Fitting a nanobody to the YjcQ protein of Lactobacillus

This site on the Lactobacillus YjcQ protein mixes greasy and charged groups, with leucines and aromatic rings lying among lysines and glutamates. A binder must cover the nonpolar surface while leaving each polar group a partner or access to water. All structures and binding effects described here are predicted by computation, and none is measured.

Target sequence: MARDDYFVLVYKLLKILYLTLKSGKAVTSDELKELSEGIPLDYWEYILKSLYEEGYVTGVISVNTLSGSSIKVTNLQITPKGIEYLQDNSKMQKAAEFVKNLPQWISLIAKFA

Starting nanobody: EVQLVESGGGLVQPGRSLTLSCAASGFTISTKLMGWYRQAPGKQRELVAAIRRDTITYADSVKGRFTISRDNAKNSIYLQMNSLRPEDTALYYCARISLSLLAGAQNYWGQGTQVTVSS

Backbone model:
């Protein structure tokens, strides 16, 4: 799998949102910008919009401008449906296997997000 | 441009102390995940300590001996190293640790400062 694979990025994001939720915290707008660093804006917005439309997250708002539409994120949180998807979906399981061989990135990020 | 400049390394005897400094430019450190890594010859670079906002973590091998701190006014982080041991000998790097989902590719590193602990 590639580092920018859709399911790898979704797994990492949902895992961070879930761990952050369990610690009684929320991911801030600045933290979300940092999570998206290096990801093309259209791809990042596609990911967030897709997760929202599937009911896996809340806090994604469509904003229409004179030049078109974009996305605003306020209080991004994983839903119970998103937790089930994260834990039970076969693509999430495959992404988890890929990620577990990386540095201890997820636990570090969740601790500091 | 992002720059991190470490200083304060040197040769010290076991049991002594050193303070490492890292001055950041090109960004404000106050909300960023900052840390110290070290790399001994022939070993992988390892996290020593990290700080973001009010949260700090340490590697088990340095807990109780090392203290990371941040001075937002000087845009700097520090590593106070007490009770130094020969196994602390390494090149110490200041880092802005990436929170990107594309992690690994986006850490910003300084050039490093050598710490040598020897009798």
């Amino acid at each position: 799998m590639a580092r920018d694979d859709y399911f790898v990025l979704v797994y990492k994001l949902l895992k961070i949102l879930y761990l952050t939720l369990k610690s009684g915290k929320a991911v801030t707008s600045d933290e979300l910008k940092e999570l998206s660093e290096g990801i093309p804006l259209d791809y990042w917005e596609y990911i967030l919009k897709s997760l929202y439309e599937e009911g896996y997250v809340t806090g994604v708002i469509s904003v229409n401008t004179l030049s078109g539409s974009s996305i605003k994120v306020t209080n991004l949180q994983i839903t119970p449906k998103g937790i089930e998807y994260l834990q039970d979906n076969s693509k999430m399981q495959k992404a988890a296997e890929f990620v577990k061989n990386l540095p201890q990135w997820i636990s570090l990020i969740a601790k500091f997000a | 441009e992002v720059q991190l400049v470490e200083s304060g390394g040197g040769l010290v005897q076991p049991g002594r102390s050193l303070t490492l400094s890292c001055a950041a430019s090109g960004f404000t450190i106050s909300t960023k995940l900052m840390g110290w890594y070290r790399q001994a010859p022939g070993k992988q670079r390892e996290l020593v300590a990290a700080i973001r906002r009010d949260t700090i973590t340490y590697a088990d091998s340095v807990k109780g001996r090392f203290t990371i701190s941040r001075d937002n006014a000087k845009n700097s982080i520090y590593l106070q190293m007490n009770s130094l041991r020969p196994e602390d000998t390494a090149l110490y790097y200041c880092a802005r640790i990436s929170l990107s989902l594309l992690a690994g590719a986006q850490n910003y590193w300084g050039q490093g400062t050598q710490v040598t602990v020897s009798s």

Numbering is sequential along each chain and follows no antibody scheme. Changes are always in the nanobody, whose binding loops are CDR1, CDR2 and CDR3. Each trial builds on the running best, initially the starting nanobody.

Trial 1. In p.Lys32Asn + p.Arg96Lys, the CDR1 lysine only grazes target Glu34, and the CDR3 arginine only grazes target Glu37. For this pair, the model expects binding to fall. Neither replacement keeps a steady contact, and the nanobody shifts, taking its Leu33, Ala50 and Arg52 off target Phe112. The original residues may help orient it toward the glutamates.

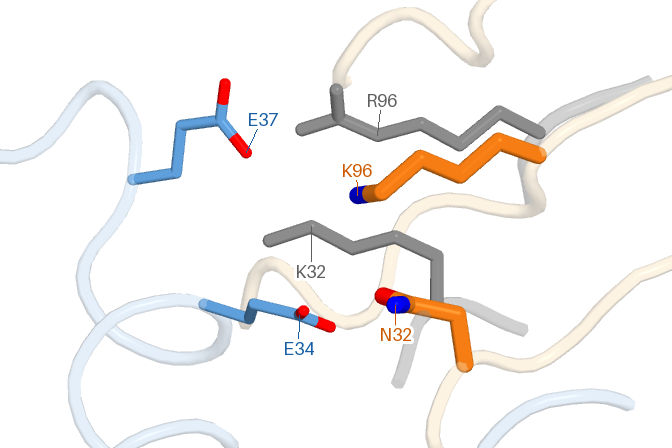
The changes p.Lys32Asn + p.Arg96Lys, with old side chains gray, new ones orange, and target Glu34 and Glu37 blue. These views use one predicted model apiece and draw its polar contacts as dashes; the text counts only contacts that most of the models share.

Trial 2. With p.Leu33Val + p.Leu101Glu, two leucines change. Leu33 in CDR1 rests on target Leu108 and Phe112, while Leu101 in CDR3 sits among target Lys12, Leu13, Leu35, Ile39, Trp44 and Trp105. Once both changes are in the sequence, predicted affinity is far lower. No reliable bound arrangement emerges. Burying a carboxylate in a mostly nonpolar pocket is a plausible cost, though the shorter valine may contribute.

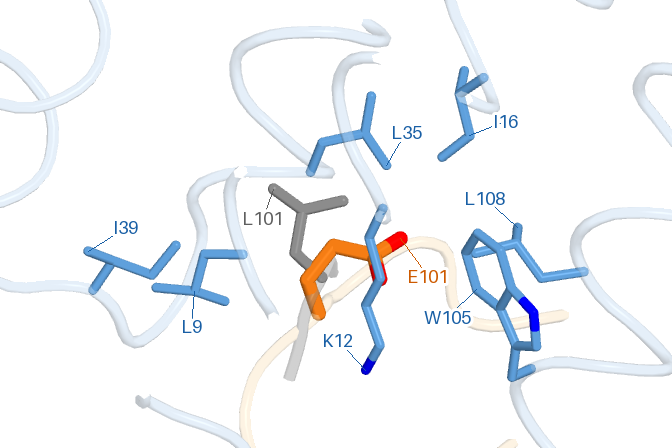
The change p.Leu101Glu, with target residues including Lys12, Leu35, Ile39 and Trp105.

Trial 3. Both parts of p.Arg52Ile + p.Ile56Phe lie in CDR2. Arg52 lies against target Phe112 and hydrogen-bonds to its backbone, while Ile56 brushes target Lys111 and Phe112. What the pair produces in the model is weaker binding. Ile52 meets target Lys111 in a shifted pose, and Phe56 finds no lasting partner. An isoleucine side chain cannot donate the hydrogen bond, which may loosen the hold on target Phe112.

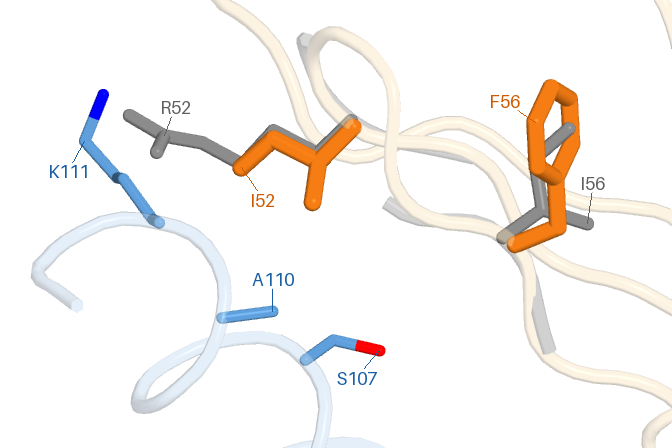
The changes p.Arg52Ile + p.Ile56Phe near target Ser107, Ala110 and Lys111, with the old binder laid onto the new pose.

Trial 4. In p.Ala50Lys + p.Gln106Asp, the CDR2 alanine touches target Phe112, and the CDR3 glutamine has no stable contact. When the pair enters the running best, modelled binding is weakened. Lys50 ends up near target Lys111, Asp106 stays free, and the displaced nanobody loses packing on target Phe112. Crowding and repulsion between like charges are likely causes.

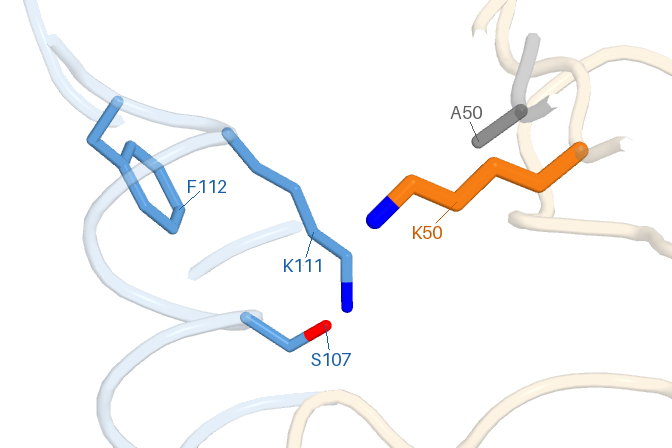
The change p.Ala50Lys, with target Ser107, Lys111 and Phe112.

Trial 5. The pair p.Thr55Val + p.Leu102Ala alters a CDR2 threonine resting on target Lys111 and Phe112, and a CDR3 leucine touching target Asp4, Gly38 and Ile39, its backbone bonded to target Arg3. The model expects binding to rise, and this becomes the running best. Val55 keeps the same neighbours, while Ala102 makes only glancing contacts. Replacing a hydroxyl with a methyl may suit the aromatic ring, or the trimmed CDR3 may settle more easily.

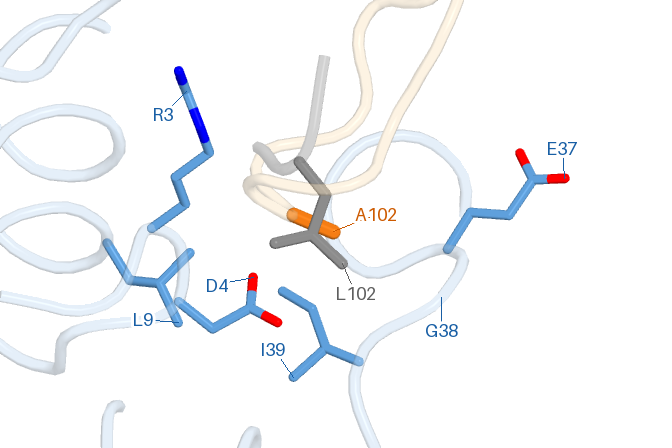
The change p.Leu102Ala, with target residues including Arg3, Asp4, Gly38 and Ile39.

Trial 6. With p.Val55Thr + p.Ala103Pro, the valine on target Lys111 and Phe112 reverts. Ala103 in CDR3 touches target Arg3 and Asp4, hydrogen-bonding to the latter through its backbone. Once these changes are made, affinity is predicted to be lower. Thr55 keeps both neighbours, but Pro103 touches only target Met1. Proline lacks an amide hydrogen and restricts the loop, which could explain the lost bond.

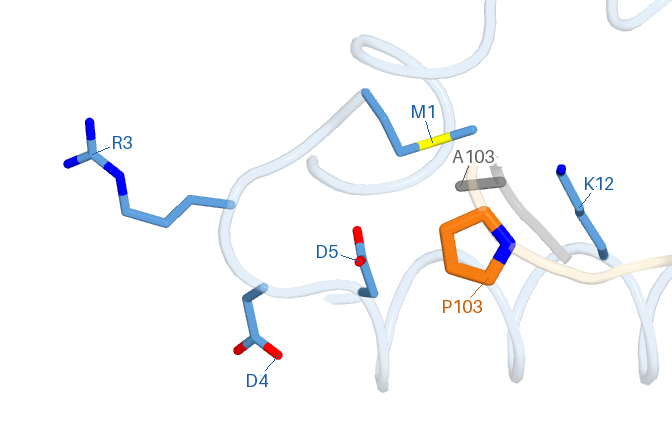
The change p.Ala103Pro, with target residues including Met1, Arg3 and Asp4.

Trial 7. In p.Thr57Ala + p.Leu101Ile, the CDR2 threonine hydrogen-bonds to target Lys111 and touches Phe112, and the leucine lies against target Lys12, Leu13, Leu35 and Trp44. What results is weaker predicted binding. Ala57 retains the packing but loses the bond. Ile101 keeps the leucine's backbone bonds, while trading target Leu13 and Trp44 for Leu9, Ile39 and Trp105. Either the missing hydroxyl or the different branching could be responsible.

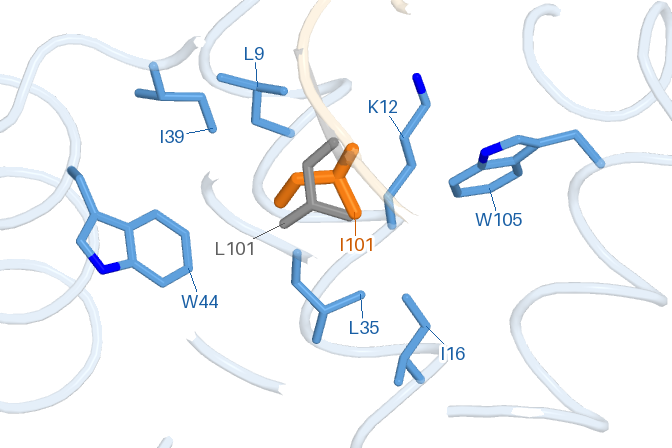
The change p.Leu101Ile, with target residues including Leu9, Lys12, Leu35 and Trp105.

Trial 8. The changes p.Val55Tyr + p.Thr57Val replace two residues that both lean on target Lys111 and Phe112. When they are introduced, computed binding is weakened. The nanobody moves, leaving Tyr55 skimming target Lys111 and Val57 on target Ala110. Tyrosine may be too bulky here, and valine cannot supply the threonine's hydrogen bond.

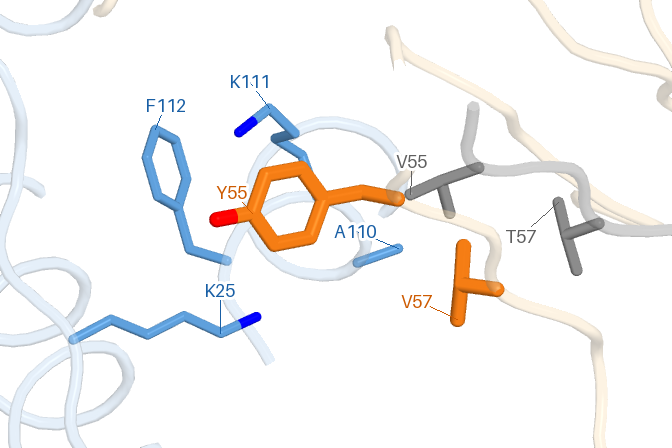
The changes p.Val55Tyr + p.Thr57Val, with target Lys25, Ala110, Lys111 and Phe112.

Trial 9. In p.Arg52Leu + p.Leu99Pro, the arginine bonds to the backbone of target Phe112, and the CDR3 leucine rests on target Glu34. For this pair, the model expects binding to fall. The pose shifts and Leu52 has no steady contact, although Pro99 still meets target Glu34. Losing the arginine's bond probably matters, and proline may also distort CDR3.

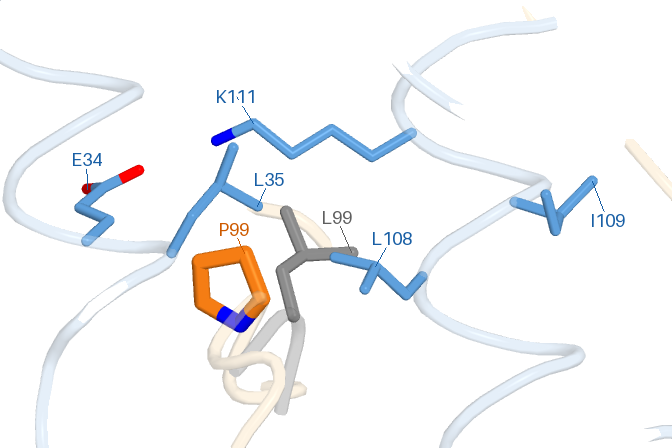
The change p.Leu99Pro, with target residues including Glu34, Leu108 and Ile109.

Trial 10. The pair p.Ala50Ile + p.Leu99His enlarges the alanine on target Phe112 and puts a polar ring in place of the leucine on target Glu34. With both in the sequence, predicted affinity is much lower. In the altered pose, Ile50 meets target Ala110 and Lys111, while His99 touches a broad patch and hydrogen-bonds to target Lys111. Bulk at position 50 may push the nanobody out of place, so new contacts need not mean a better fit.

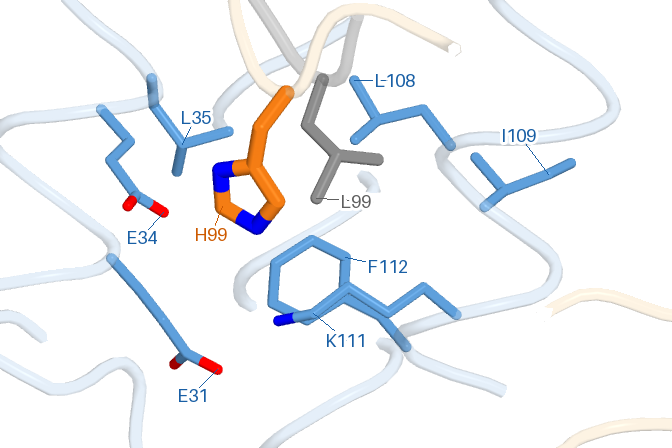
The change p.Leu99His, with target residues including Glu31, Glu34, Lys111 and Phe112.

Trial 11. In p.Ile51Tyr + p.Ala103His, the CDR2 isoleucine scarcely reaches target Phe112, and the alanine sits against target Arg3 and Asp4. What the changes produce is weaker modelled binding. Tyr51 remains peripheral, and His103 keeps the backbone bond to target Asp4 but packs only against Arg3. These small differences do not clearly explain the result.

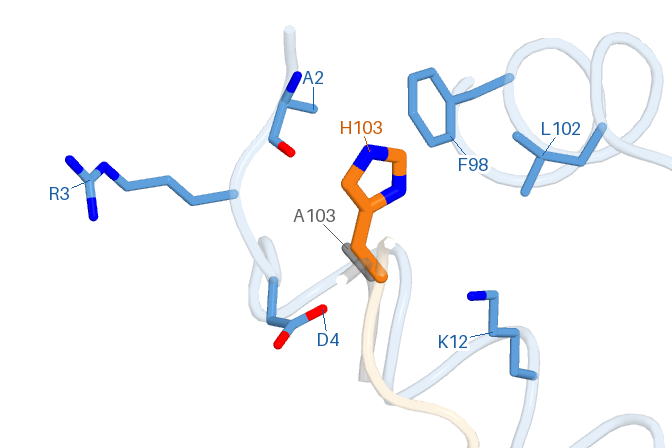
The change p.Ala103His, with target residues including Ala2, Arg3 and Asp4.

Trial 12. The pair p.Val55Thr + p.Ala105Tyr alters the valine on target Lys111 and Phe112 and a CDR3 alanine with no regular partner. When it is introduced into the running best, predicted binding is weakened. Tyr105 reaches target Glu37 and Gly38, but Thr55 retains only target Phe112. As in trial 6, a more polar residue at position 55 may be a cost, though neither trial isolates it.

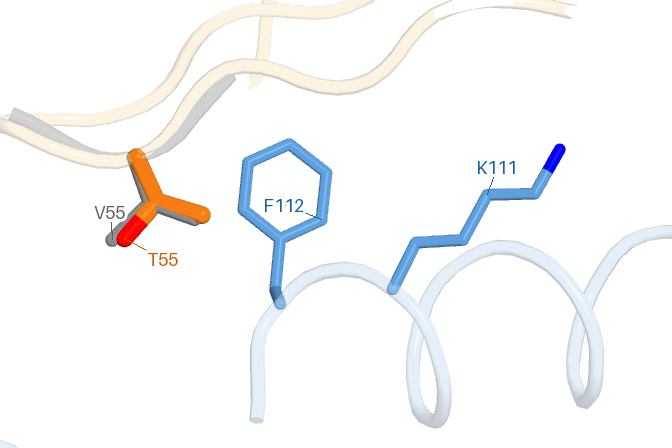
The change p.Val55Thr near target Lys111 and Phe112, with the old binder laid onto the new pose.

Trial 13. With p.Val55Leu + p.Gly104Asp, the same valine on target Lys111 and Phe112 lengthens, and a CDR3 glycine without steady contacts gains a charge. The model expects binding to rise, and both changes are carried forward. Leu55 lies along target Lys111, while Asp104 has no consistent partner. The contacts leave the gain unexplained, though leucine may fit the lysine's hydrocarbon stem and replacing glycine may stiffen the loop.

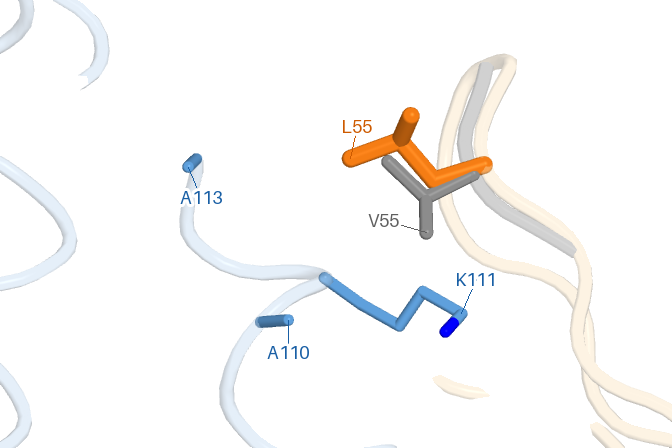
The change p.Val55Leu near target Ala110, Lys111 and Ala113, with the old binder laid onto the new pose.

Trial 14. In p.Ile56Thr + p.Leu101Ala, the isoleucine grazes target Lys111. The leucine occupies the pocket by target Leu13 and Trp44, its backbone bonded to target Lys12 and Leu35. Once the pair is in, predicted affinity is higher, giving a new running best. Ala101 keeps both bonds and touches target Leu35 and Trp105, and the Thr56 backbone bonds to target Lys111. The nanobody resettles with its Leu33 and Ala50 on target Phe112, and its Arg52 switches a salt bridge from target Glu31 to Glu34. A smaller residue in the pocket may permit this seating, though Thr56 could share the credit.

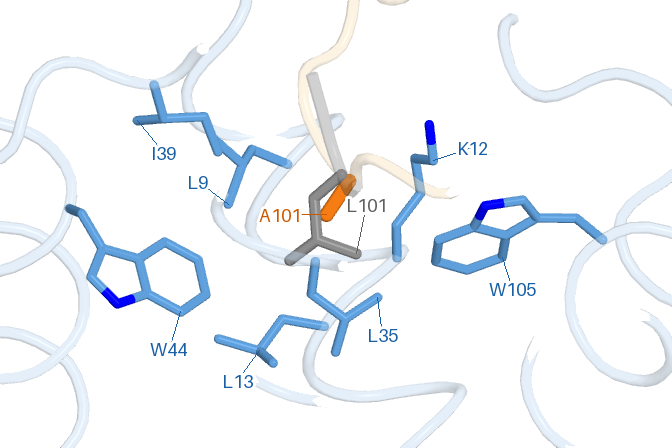
The change p.Leu101Ala, with target residues including Lys12, Leu35, Trp44 and Trp105.

Trial 15. The changes p.Arg52Leu + p.Ala103Val replace the arginine that now links target Glu34 and Phe112, and an alanine now on target Asp5 and Val8. What they produce is weaker computed binding. Leu52 touches target Leu19 and Phe112, Val103 meets target Arg3, and the shifted nanobody loses backbone bonds to target Lys111 and Trp105. Nonpolar contact apparently cannot replace the arginine's salt bridge and hydrogen bond.

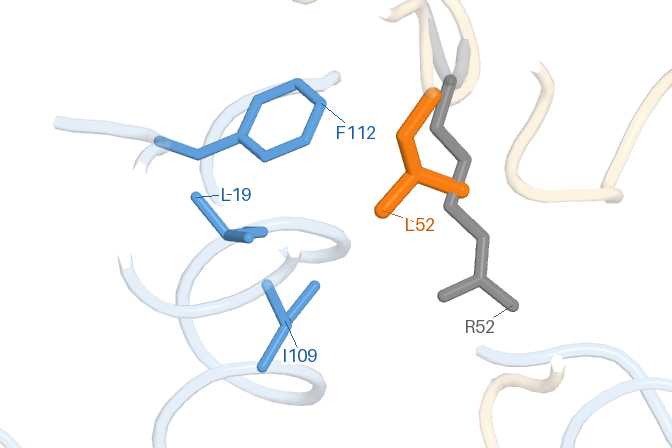
The change p.Arg52Leu near target Leu19, Ile109 and Phe112, with the old binder laid onto the new pose.

Trial 16. In p.Ser100Leu + p.Ala102Trp, the CDR3 serine hydrogen-bonds to the backbone of target Leu35 and Glu37. The alanine touches target Ile39 and bonds through its backbone to target Lys12. When both changes are introduced, modelled binding is greatly weakened. No dependable pose remains to inspect, but losing the hydroxyl while adding two large side chains probably stops the loop from fitting.

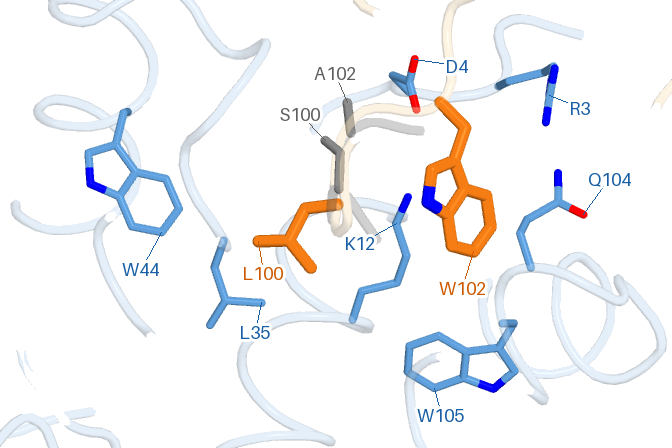
The changes p.Ser100Leu + p.Ala102Trp, with target residues including Lys12, Leu35 and Trp105.

Trial 17. The pair p.Leu55Thr + p.Ala101Leu restores two starting residues, replacing the leucine on target Lys111 and Phe112 and the alanine on target Leu35 and Trp105. The model expects binding to fall sharply. Thr55 keeps the same neighbours and Leu101 regains target Leu13 and Trp44, but the nanobody moves, breaking the backbone bonds from its Thr56 and Leu99 to target Lys111 and Trp105. Filling the pocket more deeply may cost a better fit elsewhere, and threonine may add to the loss.

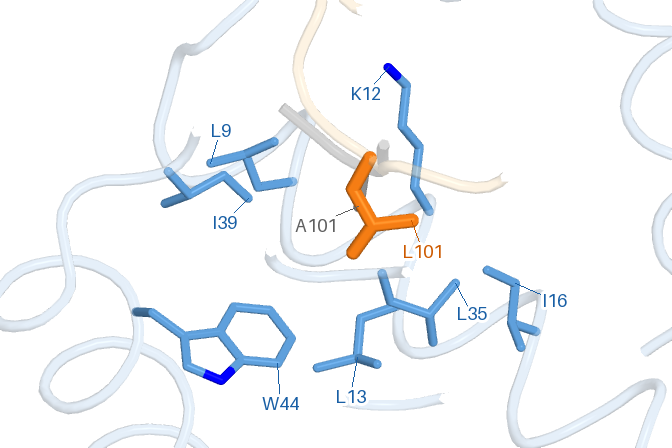
The change p.Ala101Leu, with target residues including Lys12, Leu13, Leu35 and Trp44.

The best design overall comes from trial 14 and carries p.Thr55Leu + p.Ile56Thr + p.Leu101Ala + p.Leu102Ala + p.Gly104Asp. It is predicted to bind far better than the starting nanobody, with a confidently modelled interface.

Final sequence: EVQLVESGGGLVQPGRSLTLSCAASGFTISTKLMGWYRQAPGKQRELVAAIRRDLTTYADSVKGRFTISRDNAKNSIYLQMNSLRPEDTALYYCARISLSAAADAQNYWGQGTQVTVSS

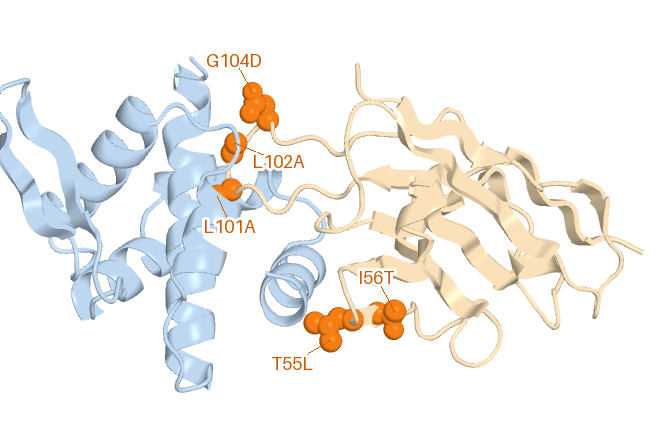
The whole final complex, with the target pale blue, the nanobody pale orange, and side chains that differ from the start as orange spheres.

The predictions favor a binder that holds two patches at once, although paired changes make each single preference an inference. At the first patch, nanobody Leu33, Ala50, Arg52, Leu55 and Thr57 surround target Phe112. Position 50 does best small, and position 55 aliphatic and of moderate size. Arginine at 52 supplies both a salt bridge to target Glu34 and a bond to the target backbone, while the Thr56 backbone engages target Lys111.

At the second patch, the predictions favor a compact CDR3. Its Leu99 covers target Glu34, Leu108 and Ile109, and its Ser100 bonds to the backbone of target Leu35 and Glu37. Alanines at 101 to 103 appear to let the loop's backbone approach target Lys12 and Leu35. The predictions disfavor bulk or positive charge at nanobody position 50, nonpolar replacements at 52, threonine or tyrosine at 55, loss of the hydroxyl at 57, an acid at 101, and proline or large replacements across 99 to 103.